# Substitutions in a minibinder against Alteromonas cytochrome C

The starting design is a 72-residue minibinder that lays two helices and a long tail against cytochrome C from Alteromonas.

Target: MIAALCLVLLSGLAQAADTRMAIDLNEEQKGFVLGHMRDMLEALTDAQQLLLAGDRDELQSRITRLQSHEQASRPKGMGQQIPPAFRAMAQSMRPHWQAIKNPATPESEVRQHMVDLMRVCNACHRTFAVQ

Starting design: PSPEELELMRAMRNVQRNIADAKRDGGDSEEAQAAIRMLRESYRILKKALEAYKAGNGPSPDDFFASLFFGQ

Computed backbone of the complex, before any changes:
Amino acid sequence: MIAALCLVLLSGLAQAADTRMAIDLNEEQKGFVLGHMRDMLEALTDAQQLLLAGDRDELQSRITRLQSHEQASRPKGMGQQIPPAFRAMAQSMRPHWQAIKNPATPESEVRQHMVDLMRVCNACHRTFAVQ
Amino acid sequence: PSPEELELMRAMRNVQRNIADAKRDGGDSEEAQAAIRMLRESYRILKKALEAYKAGNGPSPDDFFASLFFGQ
Repeated sequence: MIAALCLVLLSGLAQAADTRMAIDLNEEQKGFVLGHMRDMLEALTDAQQLLLAGDRDELQSRITRLQSHEQASRPKGMGQQIPPAFRAMAQSMRPHWQAIKNPATPESEVRQHMVDLMRVCNACHRTFAVQ
Repeated sequence: PSPEELELMRAMRNVQRNIADAKRDGGDSEEAQAAIRMLRESYRILKKALEAYKAGNGPSPDDFFASLFFGQ
């Protein structure tokens, strides 16, 4: 009876296996993706502090530095090797970053774009597995 | 349909399957509902991208993290 119960429990654990879509990257590409995700989190933290301080010019400069660093450090040809679905999730962040950095965007809209940006992050993490 | 459209459709079907599995396995639990909300967000984004590709407005592979959308 105990052995039969353990076999049933193990079968249940196997059925809970990861069902996310696998994204296969080489080591350079993986390092870039993981590094840029850390950079985006740090930039979003800084952006919230700058918004609270009312320093919209420095907020714009901060996001511009994030974007310049990504462009400078992205592996050559990486966009061609990324599946269209993963690419679509990543590209959906751009309107949020643009609105957040634009000094003309009202503060309440900036706050909503920050929420929507984080929603994309969480959605992507539930959908894809970088390997 | 183009290769990009086919891949987006495949991803959308996978998301729908995972939503159905979460409902079946977790029902109304907080954990299942949180997963379903995020998977629905993914579905919405992928559907918008598919509509753009069907309209001939699909972004190029070089645009995904690129500064091309920075508006400078």

Nothing here is measured: every structure and every change in binding is a computed prediction.

The binder's first helix runs past target T19, M21, P84 and A85. Its second covers target M89 and the stretch from R119 to T127, while the tail reaches across to target F32 and H36. Each mutant is made from the running best, initially this design.

## E to N at position 7

With N replacing E7, the binder is expected to bind more tightly. Both residues, in the first helix, rest against target P84 and hydrogen-bond to the A85 backbone, so the contacts leave the gain unexplained. N7 is carried forward.

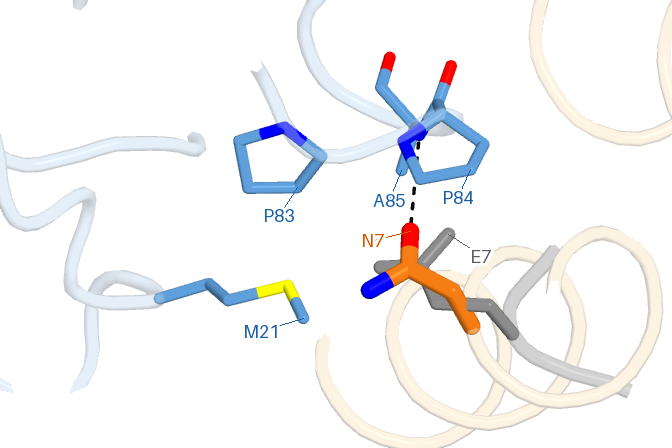
E (gray) to N (orange) at position 7, with target M21, P83, P84 and A85 (blue). Dashes in these pictures mark polar contacts in a single prediction; the discussion ignores those that don't recur across predictions.

## E to Q at position 31

In silico, the Q31 mutant's affinity is on par with the running best. Neither side chain holds a lasting target contact from this second-helix position. E31 stays.

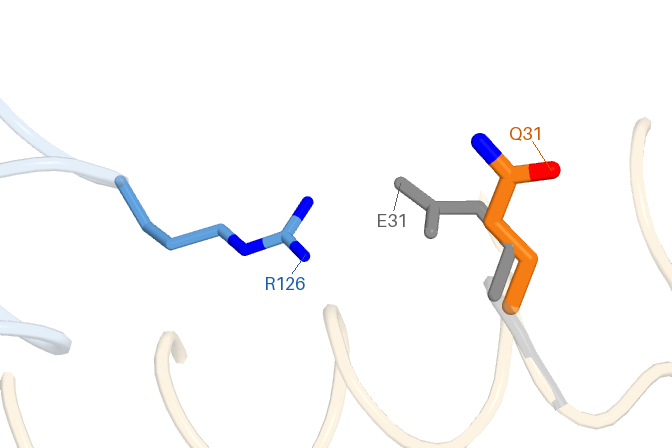
E to Q at position 31, with target R126.

## F to M at position 70

Introducing M70 leaves predicted affinity unchanged. In the tail, F70 has no consistent partner, and methionine only grazes target R94. F70 stays.

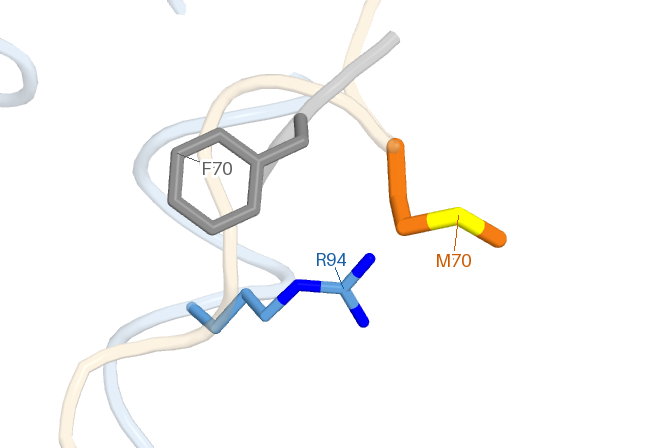
F to M at position 70, old binder overlaid on the new pose, with target R94.

## F to D at position 64

The D64 mutant should bind about as avidly as the running best. In the tail, F64 lies against target M78, G79 and R87, whereas aspartate forms salt bridges with target R87 and R94 and a hydrogen bond with Q91. Polar gains may offset lost packing. F64 stays.

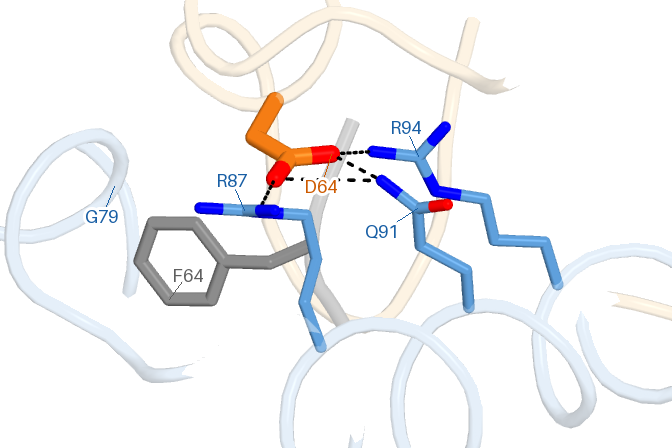
F to D at position 64, old binder overlaid on the new pose, with target G79, R87, Q91 and R94.

## M to D at position 38

According to the prediction, D38 makes the binder better at holding the target. From the second helix, M38 touches target N122, A123 and R126. Aspartate gives up the alanine contact but pairs its negative charge with the arginine, a salt bridge that plausibly explains the gain. D38 is carried forward.

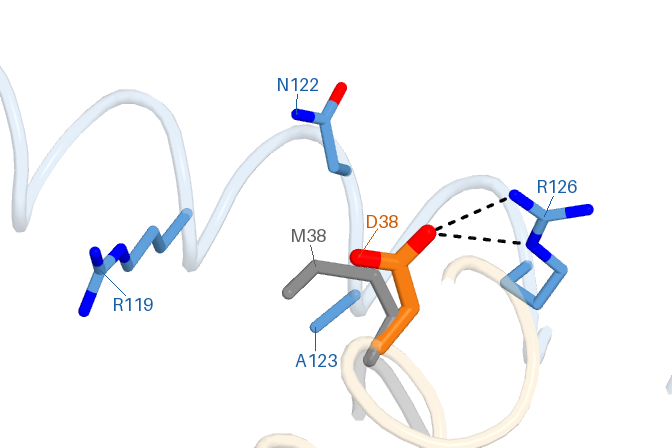
M to D at position 38, with target R119, N122, A123 and R126.

## N to H at position 14, F to D at 65, F to M at 70

With these substitutions, tighter binding is expected. H14, in the first helix, keeps a hydrogen bond to the target's T19 backbone and adds contact with its M21. D65 trades phenylalanine's packing against target F32, H36, E70 and A90 for a backbone hydrogen bond to target R74.

Binder F70, by now beside target Q67 and Q98, gives way to a flexible methionine nestled among target H36, M40, L66, Q67, E70 and W97. That partly hydrophobic pocket looks suitable, but M70 alone makes no clear difference in the earlier design, and no single substitution can take the credit. All three are carried forward.

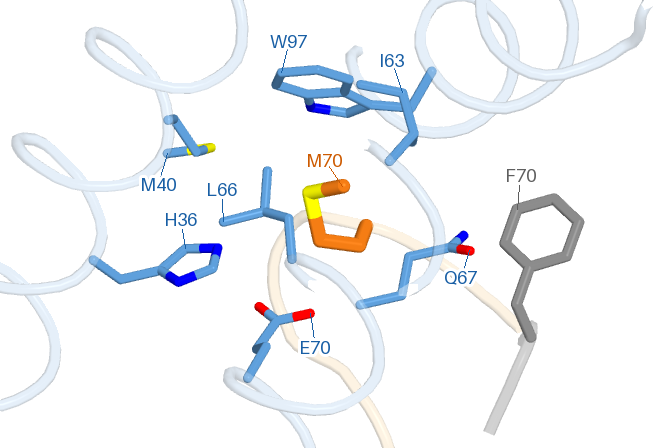
F to M at position 70, old binder overlaid on the new pose, with target H36, M40, I63, L66, Q67, E70 and W97.

## A to K at position 35, P to D at 61, F to D at 64

Computed affinity roughly matches the running best. K35 touches target R126, as alanine does. D61 loses proline's contacts with target G79, Q80 and R87, and D64 leaves target R87, Q91 and R94 to skim R74. A new salt bridge from binder D62 to target R94 may compensate. None is kept.

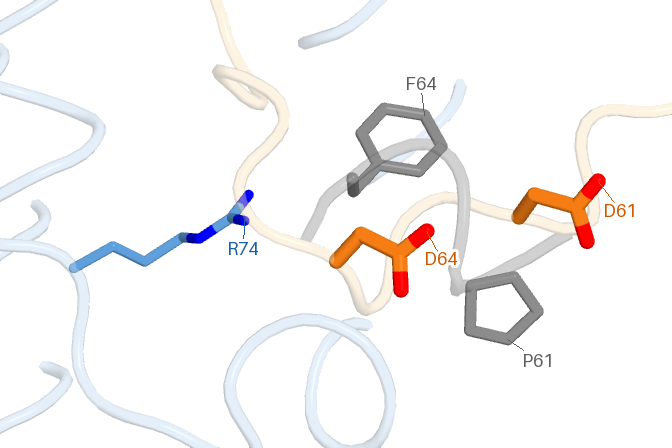
F to D at position 64 and P to D at 61, old binder overlaid on the new pose, with target R74.

## S to A at position 42

Introducing A42 leaves modelled affinity about the same. From the second helix, S42 hydrogen-bonds to target T127 and the A123 backbone. Alanine lacks the hydroxyl and merely brushes them, so those bonds may add little over bonds to water. S42 stays.

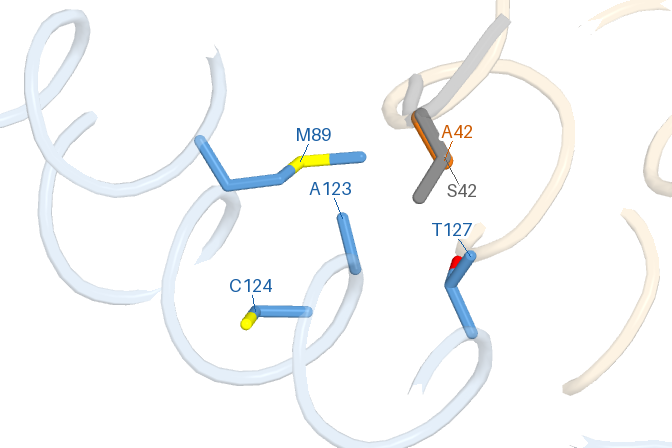
S to A at position 42, with target M89, A123, C124 and T127.

## I to P at position 45, A to N at 66, M to F at 70

This mutant is predicted to bind less avidly than the running best. P45 keeps isoleucine's contacts with target M89 and S92 but loses V120, and proline may distort the second helix. N66 gains a backbone hydrogen bond to target R74. F70 occupies methionine's pocket but loses target M40 and the backbone bond to target E70. The effects cannot be separated, and none is kept.

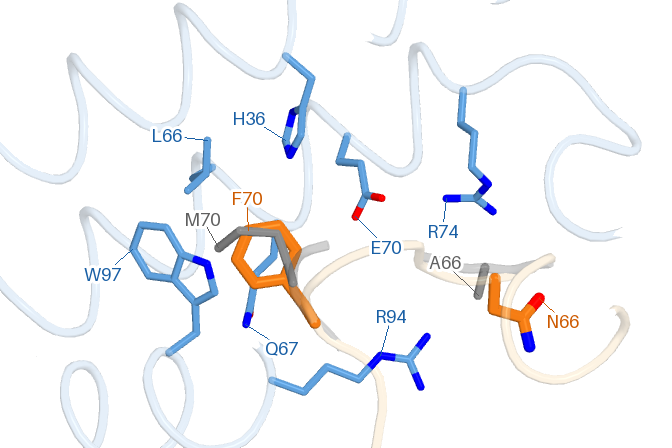
M to F at position 70 and A to N at 66, with target H36, L66, Q67, E70, R74, R94 and W97.

## F to D at position 64, beside D65

By prediction, D64 makes the binder no better or worse at holding the target. Phenylalanine's packing against target R87, Q91 and R94 becomes salt bridges to the arginines and a hydrogen bond to the glutamine, apparently another even exchange. F64 stays.

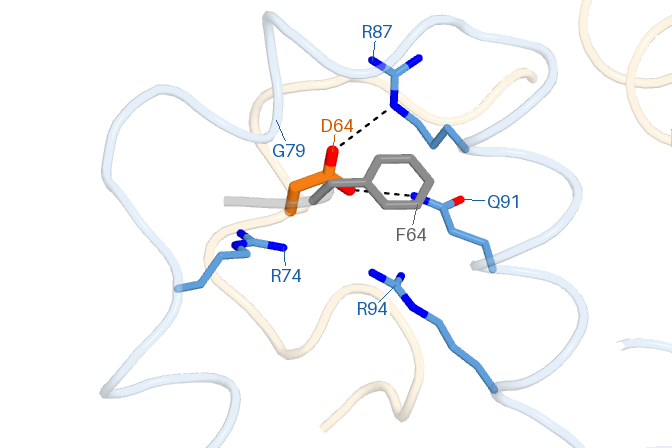
F to D at position 64, with target R74, G79, R87, Q91 and R94.

## S to H at position 67

With H67, the binder is expected to bind just as tightly. This tail residue preserves serine's hydrogen bonds to target E70 and R94 and adds contacts with target Q67 and Q71, yet the larger footprint brings no evident benefit. S67 stays.

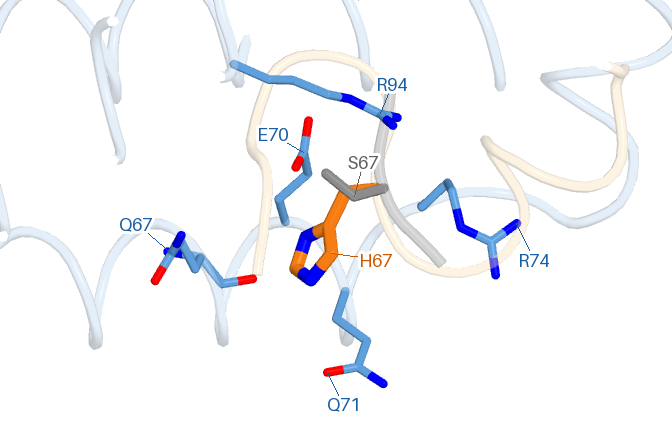
S to H at position 67, with target Q67, E70, Q71, R74 and R94.

## L to K at position 8, D to L at 38, F to I at 69

In silico, affinity falls far below the running best. The mutant cannot be placed reliably on the target, so only the old contacts offer clues. K8 puts a charge where leucine meets target P84 and A85, L38 cannot form the salt bridge to target R126, and I69 removes a ring lying against target H36, M40, F86 and A90. Any of these could contribute, and none is kept.

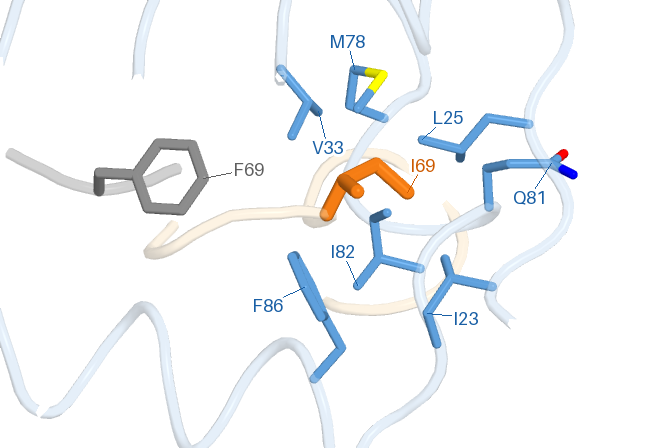
F to I at position 69, mutant overlaid on the earlier design's pose, with target I23, L25, V33, M78, Q81, I82 and F86.

## L to H at position 39, M to W at 70, G to E at 71

Introducing these substitutions decreases predicted affinity. H39, like leucine, touches target R126. W70, perhaps too bulky, leaves methionine's pocket and only grazes target Q67, R94 and Q98. E71 loses glycine's backbone hydrogen bond to target Q67. A loosened tail is a plausible cause, and none is kept.

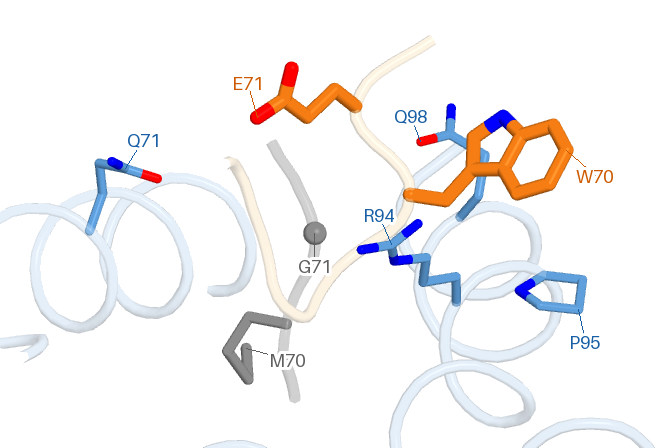
M to W at position 70 and G to E at 71, old binder overlaid on the new pose, with target Q71, R94, P95 and Q98.

## A to G at position 35

The G35 mutant should bind as avidly as the running best. Removing the methyl group thins this second-helix contact with target R126, which seems to matter little. A35 stays.

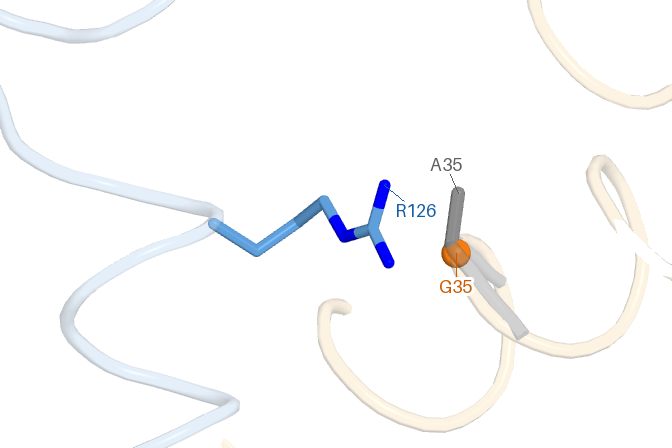
A to G at position 35, with target R126.

## L to F at position 8

According to the prediction, F8 makes the binder worse at holding the target. The ring keeps leucine's contacts with target P84 and A85 and adds A88. Elsewhere, binder I45 loses target S92 and tail contacts shift, so the extra bulk may disturb the wider fit. L8 stays.

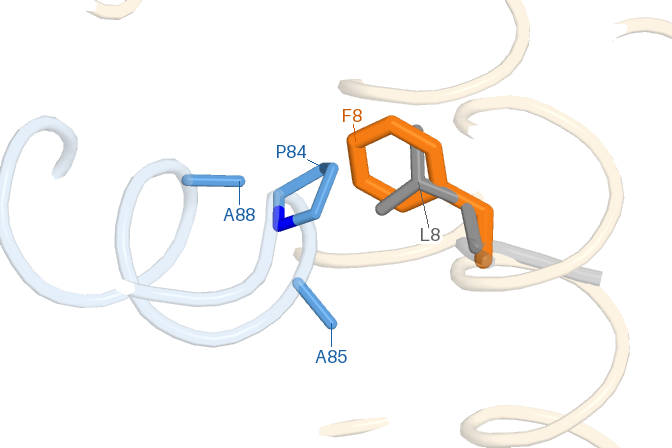
L to F at position 8, with target P84, A85 and A88.

## L to F at position 8, P to K at 61, M to Y at 70

With these substitutions, weaker binding is expected. F8 again reaches target A88, while K61 retains only slight contact with target Q80 and R87. Y70 hydrogen-bonds to target H36 but loses M40. Since F8 is unfavorable alone, the other two need not be responsible. None is kept.

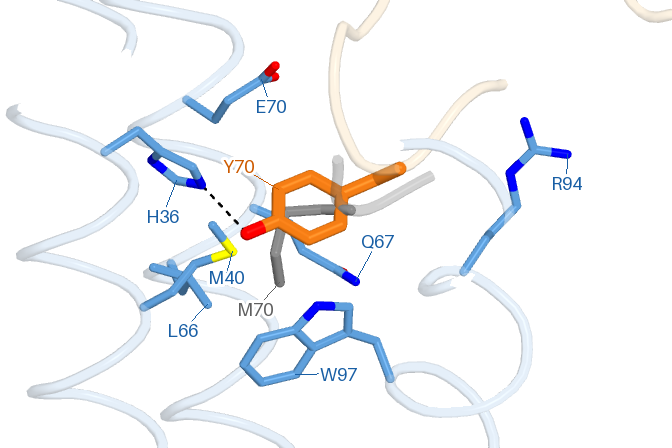
M to Y at position 70, with target H36, M40, L66, Q67, E70, R94 and W97.

## The final design and what the target favors

The overall best carries N7, H14, D38, D65 and M70, and is predicted to bind far better than the start.

Final sequence: PSPEELNLMRAMRHVQRNIADAKRDGGDSEEAQAAIRDLRESYRILKKALEAYKAGNGPSPDDFDASLFMGQ

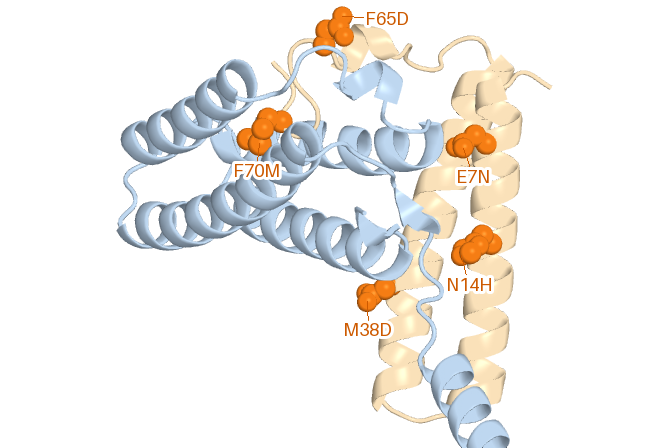
The final complex, with the target pale blue, the binder pale orange and side chains that differ from the start as orange spheres.

On the binder's helices, the predictions favor N over E at position 7, L over the bulkier F at 8 beside target P84 and A85, and an acidic D38 facing target R126. Single substitutions support each choice.

Evidence from combined substitutions is less direct. It favors H14 with D65, a hydrophobic I45 against target M89 and V120, an aromatic F69 against target F86, and a flexible M70 between target M40 and W97. Binder positions 31, 35, 42, 64 and 67 tolerate the alternatives tried.

The predictions argue against F8 and against the combinations containing P45, W70 or, above all, K8 with L38 and I69.